Notebook: nanobody variants against a PqqD family protein

Target, a PqqD family protein from Planctomycetota (the sequence may be one domain of it), numbered sequentially: MSNKQCAFVKRGKNTCRNPAIEGFDFCKSHIDQIDSVLRYKVPDHVRLESSSNELGFIFDANLGHVYYLNTPGTYIFSLMKENKPLPEIVRMVSKRYRVDSTKVLSDFRDFYNNLVDLGLIAKHEAS
Starting nanobody, also numbered sequentially along the chain shown: QVQLVETGGGLVQAGGSLRLSCVASGGLSGFFYVGWFRQAPGKERDFVAGIFLGSGRTYYQDSVKGRFTISRDNAKNTVYLQMNSLKPEDTAVYYCKASSYDDDGLISTYDVWGRGTLVTVSS

All structures and binding outcomes below are computed by a model; none has been measured in an assay.

1. The first candidate carries the mutation Y59G, in CDR2 of the starting design. Y59 hydrogen-bonds to the target's E49 and lies against E49 and F59, both on strands. Seemingly, the Y59G variant's predicted affinity for the target, compared with that of the best design so far, is lower. The starting design stays in place. G59 makes no lasting contact with the target. Glycine has no side chain to replace the tyrosine's ring and hydroxyl, which probably accounts for the loss.

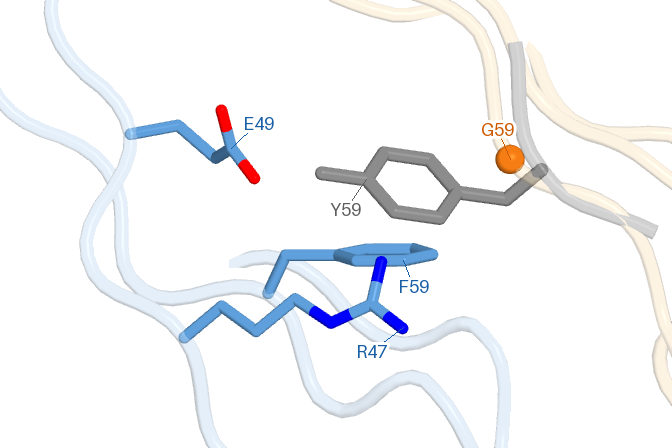
Close-up of Y59G, with the old side chain in gray, the new one in orange and the target's R47, E49 and F59 in blue. Dashes in these pictures mark polar contacts in a single prediction; the description keeps to bonds found in a majority of the models.

2. This candidate carries F32W, in CDR1. F32 sits against the target's F57, V66 and Y68, a largely nonpolar patch of strand residues. Against the best design so far, F32W is predicted to leave the binder about unchanged, so it is not carried forward. In the model W32 keeps only the contact with F57. Tryptophan is still a large aromatic, which may be why the narrower set of contacts costs little here.

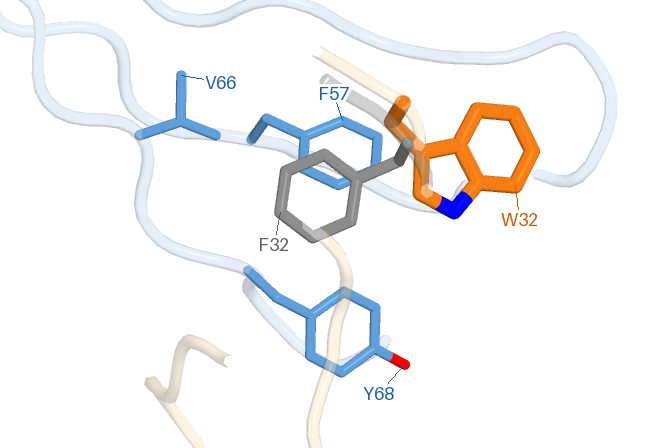
Close-up of F32W with the target's F57, V66 and Y68.

3. The next mutation is Y33F, also in CDR1. Y33 rests against the target's F59 and V66, and its side chain hydrogen-bonds to the backbone of G64. In the presence of Y33F, predicted binding to the target appears enhanced, and the mutation is carried forward. F33 keeps both nonpolar contacts but, lacking a hydroxyl, gives up the hydrogen bond. The binder's K97 now makes a side-chain hydrogen bond to the backbone of the same G64. A plausible reading is that a purely nonpolar ring suits F59 and V66 better than one carrying a polar group.

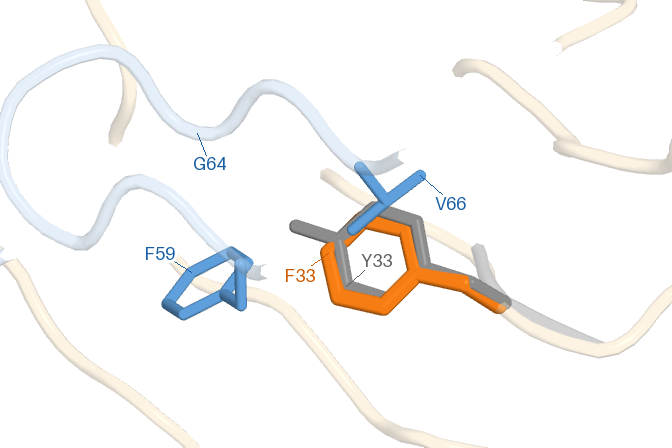
Close-up of Y33F with the target's F59, G64 and V66.

4. With F33 in place, the candidate is S99K, in CDR3. S99 is a small residue that only just reaches the target's V66. Seemingly, the S99K variant's predicted affinity for the target, compared with that of the best design so far, is far lower. F33 alone remains the change carried forward. The model finds no dependable placement for this variant, so no contacts can be read for K99. Lysine is both long and positively charged, and either property could be a poor fit beside nonpolar V66.

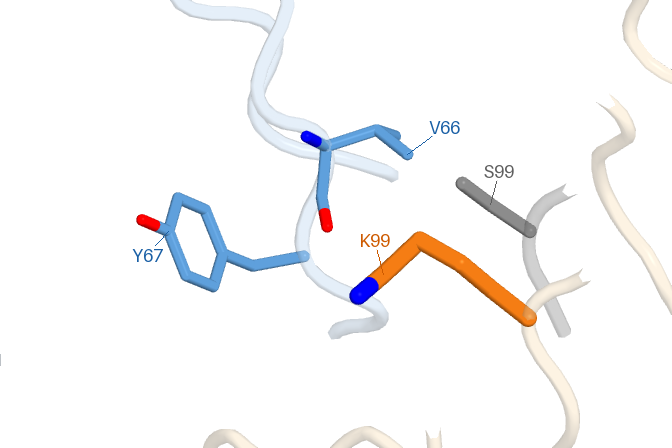
Close-up of S99K with the target's V66 and Y67.

5. F32L returns to position 32 in CDR1. In the best design so far, F32 lies against the target's F57 and V66. Against that design, F32L is predicted to leave a poorer binder, and it is dropped. L32 touches Y68 instead, and the backbone of the binder's S99 gains a hydrogen bond to Y68. Meanwhile the binder's F52 and Y59 both lose their packing on the target's E49. Leucine is nonpolar but smaller and not aromatic, so it probably covers this patch less well than phenylalanine.

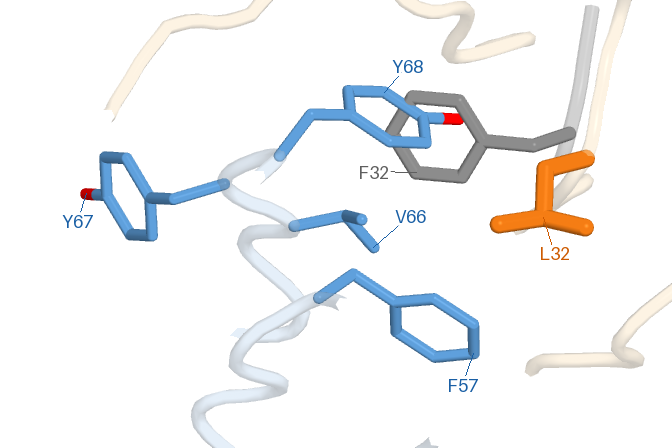
Close-up of F32L with the target's F57, V66, Y67 and Y68.

6. The mutation here is F33I, at the CDR1 position that changed from tyrosine to phenylalanine. F33 sits against the target's F59 and V66. In the presence of F33I, predicted binding to the target appears strongly diminished, and F33 is retained. No trustworthy pose emerges, so I33 cannot be assigned contacts. Isoleucine is nonpolar too, which suggests that greasiness alone is not enough and that the flat aromatic ring matters.

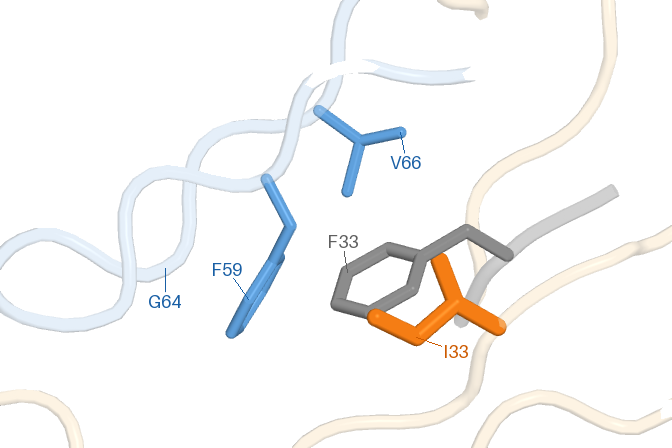
Close-up of F33I with the target's F59, G64 and V66.

7. This candidate has R57Y, in CDR2. R57 forms a salt bridge with the target's E49 and also packs along it. Seemingly, the R57Y variant's predicted affinity for the target, compared with that of the best design so far, is lower, so R57 stays. Y57 only grazes E49, and the neighboring Y59 of the binder loses its packing on that residue as well. The likely reason is charge: tyrosine is neutral and cannot replace arginine's attraction to an acidic glutamate.

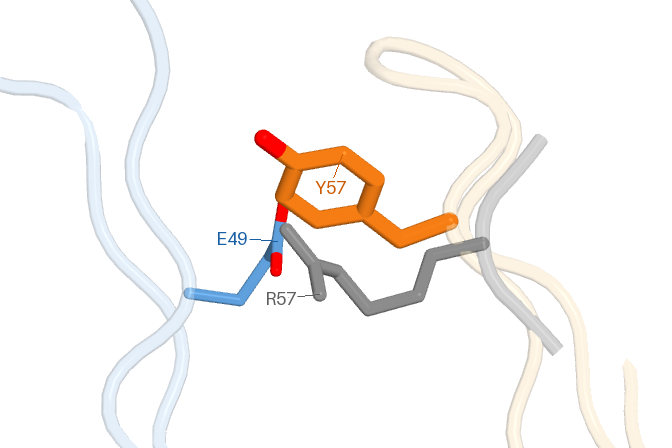
Close-up of R57Y with the target's E49.

8. F33M tests another side chain at position 33 in CDR1, where F33 lies against the target's F59 and V66. Against the best design so far, F33M is predicted to leave a poorer binder, and the phenylalanine is kept. M33 still touches both F59 and V66. The listed change is elsewhere: the binder's R57 no longer packs on the target's E49. Contacts at position 33 therefore do not explain the drop, though the loss of an aromatic ring may contribute.

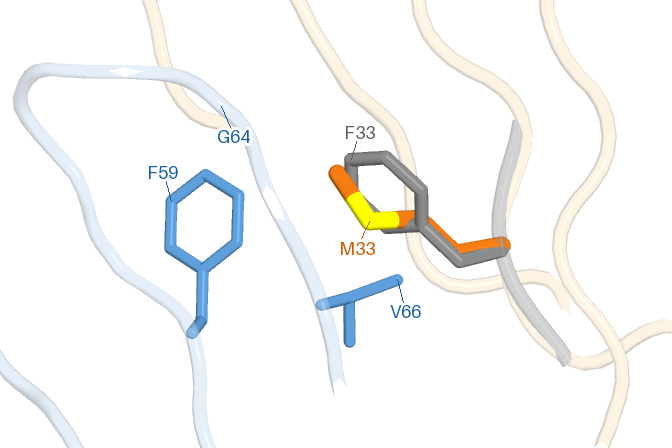
Close-up of F33M with the target's F59, G64 and V66.

9. F32W comes up again, now in a binder that carries F33. F32 contacts the target's F57 and V66. In the presence of F32W, predicted binding to the target appears diminished, and the mutation is not kept. W32 rests on F57 and Y68, giving up V66. Away from the mutation, the binder's R57 stops packing on the target's E49, and L106 stops packing on P72. The same swap was about neutral when position 33 held tyrosine, so its effect seems to depend on the surrounding binder; tryptophan's extra bulk may be harder to fit here.

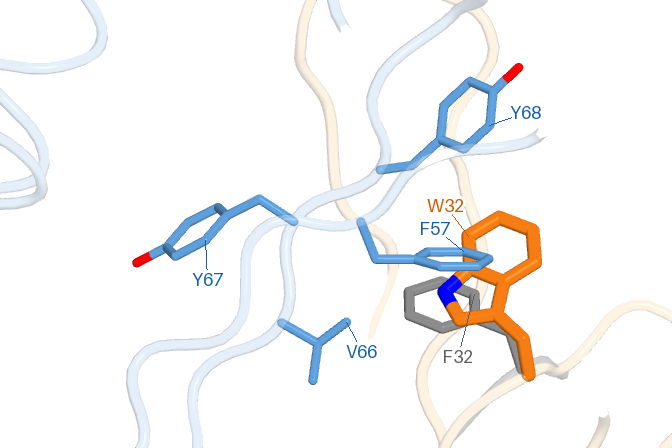
Close-up of F32W, in the binder carrying F33, with the target's F57, V66, Y67 and Y68.

10. The mutation is S99R, in CDR3, where S99 has no more than a light touch on the target's V66. Seemingly, the S99R variant's predicted affinity for the target, compared with that of the best design so far, is far lower. S99 remains. As with lysine at this position, the model gives no reliable pose, so the contacts of R99 are unknown. Arginine shares lysine's length and positive charge, and the two results together suggest that this combination is poorly accommodated near V66.

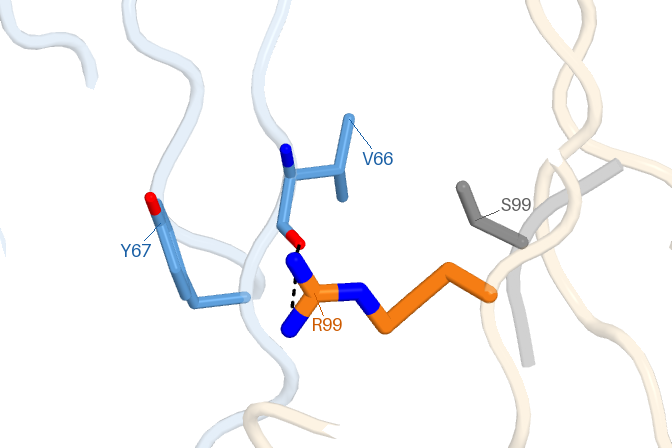
Close-up of S99R with the target's V66 and Y67.

11. I107N alters the middle of the CDR3 contact region. I107 packs against the target's Y67 and L69 on a strand and F111 on a helix. Against the best design so far, I107N is predicted to leave a poorer binder, and I107 stays. N107 merely brushes Y67 and Y68. The binder's G105 and L106 lose their backbone hydrogen bonds to the target's N70, and L106 leaves P72. New packing appears from the binder's F47 to A61, Y59 to R47 and Y101 to F57, evidently without making up the difference. A polar asparagine is probably a poor replacement among these mostly nonpolar neighbors.

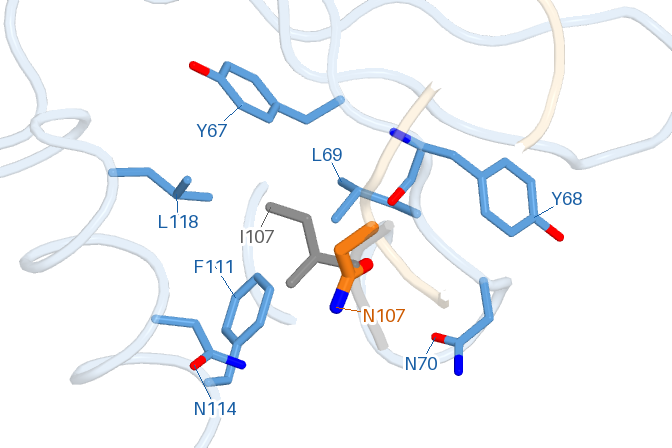
Close-up of I107N with the target's Y67, Y68, L69, N70, F111, N114 and L118.

12. Next to it in CDR3, the candidate carries L106R. L106 shares a backbone-to-backbone hydrogen bond with the target's N70 and packs on P72, G73 and F111, which lie in helices. In the presence of L106R, predicted binding to the target appears diminished, so L106 is kept. R106 loses all of those contacts and just skims Y68. The binder's G105 also loses its backbone hydrogen bond to N70, while T109 gains packing on V66. A long charged side chain is likely unwelcome where leucine sat against nonpolar surface.

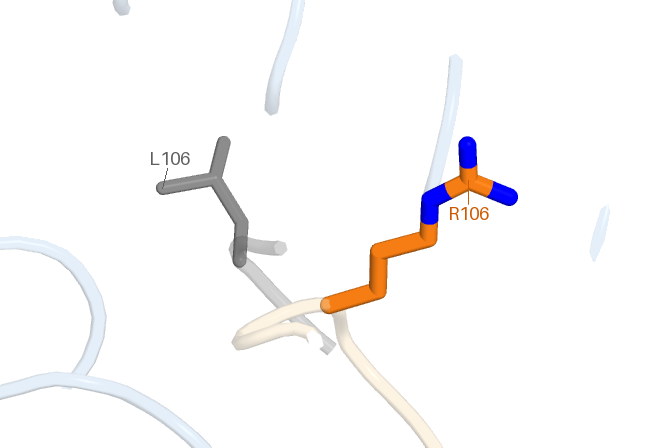
Close-up of L106R, with the old binder laid onto the new pose; no target residue is close enough to be drawn.

13. F33L is a further mutation at position 33 in CDR1. F33 again packs on the target's F59 and V66. Seemingly, the F33L variant's predicted affinity for the target, compared with that of the best design so far, is far lower, and F33 stays. The model does not settle on a believable pose, leaving L33 without readable contacts. Leucine, like isoleucine, is nonpolar but has no ring, which fits the inference that an aromatic side chain is needed here.

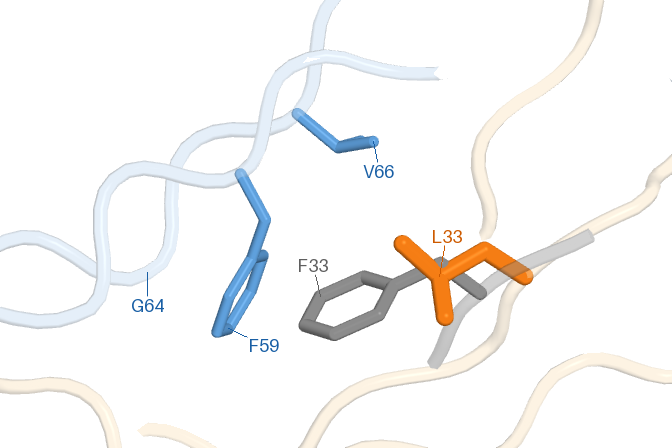
Close-up of F33L with the target's F59, G64 and V66.

14. I107W places a large aromatic at position 107 in CDR3. I107 packs on the target's Y67, L69 and F111. Against the best design so far, I107W is predicted to leave the binder about unchanged, and I107 is retained. W107 keeps L69 and F111, adds N114, L115 and L118, and forms a backbone-to-backbone hydrogen bond with Y68. The binder's G105 and L106 lose their backbone bonds to N70, and L106 leaves P72. The binder's F47, Y59 and Y101 gain packing on A61, R47 and L55, respectively. The wider nonpolar contact of tryptophan may offset what its neighbors lose.

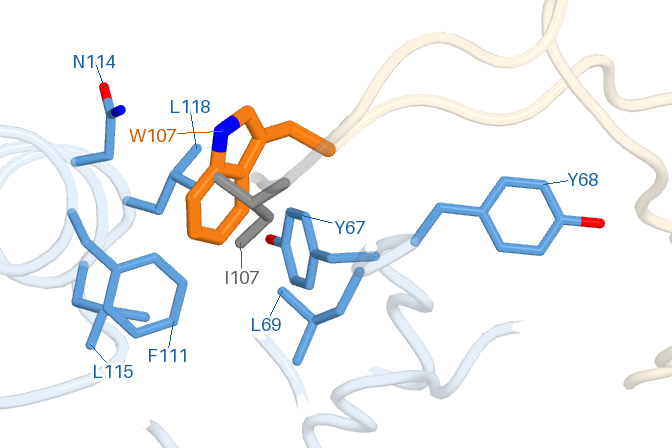
Close-up of I107W with the target's Y67, Y68, L69, F111, N114, L115 and L118.

15. Y59K returns to position 59 in CDR2. Y59 hydrogen-bonds to the target's E49 and packs on E49 and F59. In the presence of Y59K, predicted binding to the target appears enhanced, and K59 joins F33 in the best design so far. K59 forms a salt bridge with E49 and still lies against F59. The binder's F32 gains Y67, while F33 and F52 lose F59 and F47 loses L63. Lysine's positive charge opposite the acidic E49 is the likely advantage, enough to outweigh those losses.

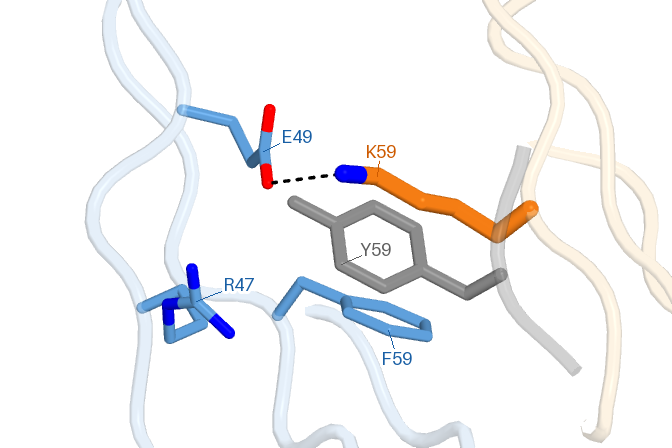
Close-up of Y59K with the target's R47, E49 and F59.

16. The mutation is F32P, in CDR1. With K59 present, F32 packs on the target's F57, V66, Y67 and Y68. Seemingly, the F32P variant's predicted affinity for the target, compared with that of the best design so far, is far lower, and F32 stays. P32 touches only Y68. The backbones of the binder's F33 and S99 gain hydrogen bonds to Y68, and Y101 gains packing on L55, but F52 loses V66. Proline is small and lacks an aromatic ring, so it probably cannot fill phenylalanine's role.

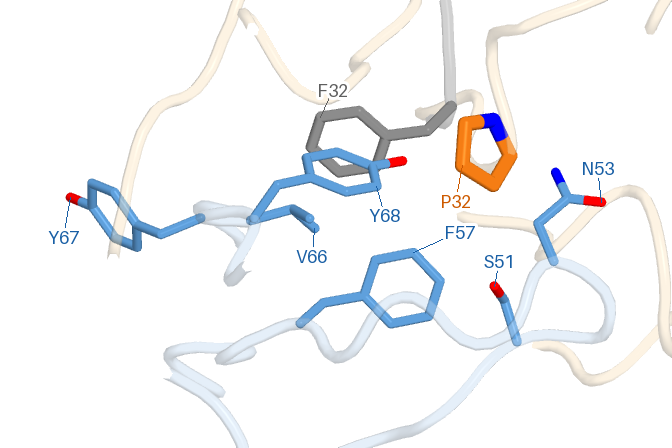
Close-up of F32P with the target's S51, N53, F57, V66, Y67 and Y68.

17. This candidate has G105V, in CDR3. G105 has no side chain and meets the target through a backbone hydrogen bond to N70. Against the best design so far, G105V is predicted to leave a better binder, and V105 is carried forward with F33 and K59. V105 keeps the backbone bond to N70, and its side chain shows no listed contact of its own. What is new comes from the binder's D103, which packs on Y68 and makes a backbone hydrogen bond to N70. Valine may favor a loop shape that brings D103 in, but the contacts do not prove it.

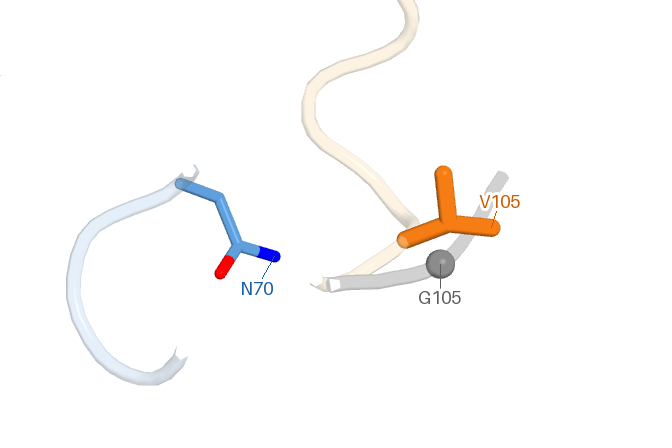
Close-up of G105V with the target's N70.

18. S99T changes position 99 in CDR3, where S99 lightly meets the target's V66. In the presence of S99T, predicted binding to the target appears about unaffected, so S99 is kept. T99 does pack on V66. Threonine is only slightly larger than serine and carries no charge, which probably explains why it is tolerated; the added contact brings no clear predicted gain.

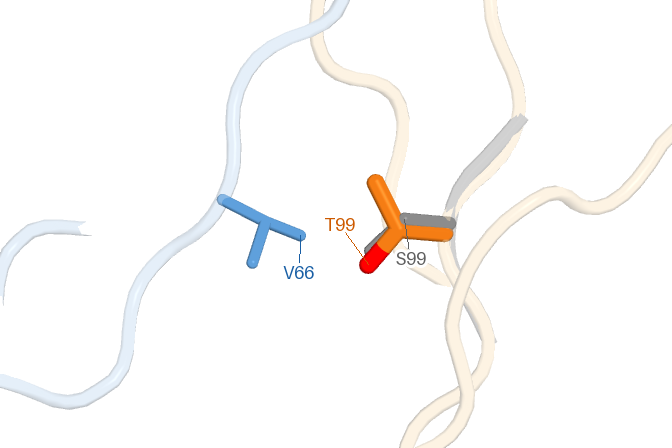
Close-up of S99T with the target's V66.

The best design overall is the starting nanobody with Y33F + Y59K + G105V, predicted to be a far better binder than the start: QVQLVETGGGLVQAGGSLRLSCVASGGLSGFFFVGWFRQAPGKERDFVAGIFLGSGRTKYQDSVKGRFTISRDNAKNTVYLQMNSLKPEDTAVYYCKASSYDDDVLISTYDVWGRGTLVTVSS

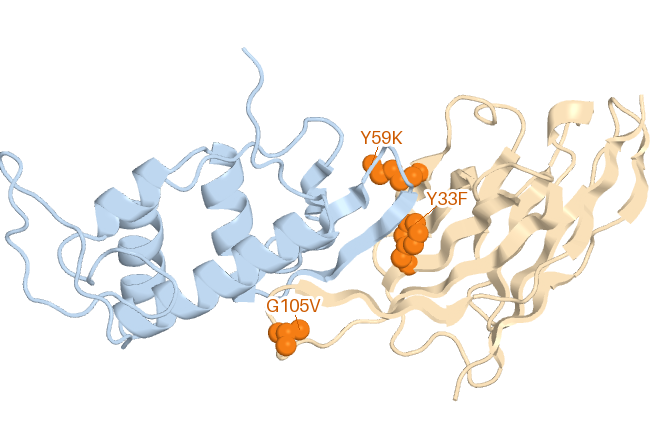
The whole final complex, with the target in pale blue, the binder in pale orange and the side chains that differ from the start as orange spheres.

What this target wants from a binder, as far as the predictions go, is an aromatic CDR1, positive charge in CDR2 and a mostly nonpolar tip on CDR3.

In CDR1, the predictions favor phenylalanine at both 32 and 33, facing the target's F57, V66, Y67 and Y68. At 33, phenylalanine does better than tyrosine, methionine is worse, and leucine and isoleucine are far worse, so a ring without a hydroxyl looks best. At 32, leucine is worse and proline far worse, while tryptophan is neutral or worse depending on the rest of the binder.

In CDR2, the acidic E49 favors positive charge. R57 is better than tyrosine, and at 59 lysine is better than tyrosine, which is better than glycine. K59 also sits near the target's R47, a like charge that the final design appears to tolerate.

In CDR3, L106 and I107 call for nonpolar side chains against L69, P72, G73, F111 and L118. Arginine at 106 and asparagine at 107 are both unfavorable, though tryptophan at 107 is about as good as isoleucine. Position 99, beside V66, accepts serine or threonine but not lysine or arginine. Valine at 105 is favored over glycine, but it was the only replacement tried, and its benefit may be indirect.

The binder's F47, F52, Y101, D103 and T109 also touch the target in the final model. None of them was mutated, so how much each matters remains open.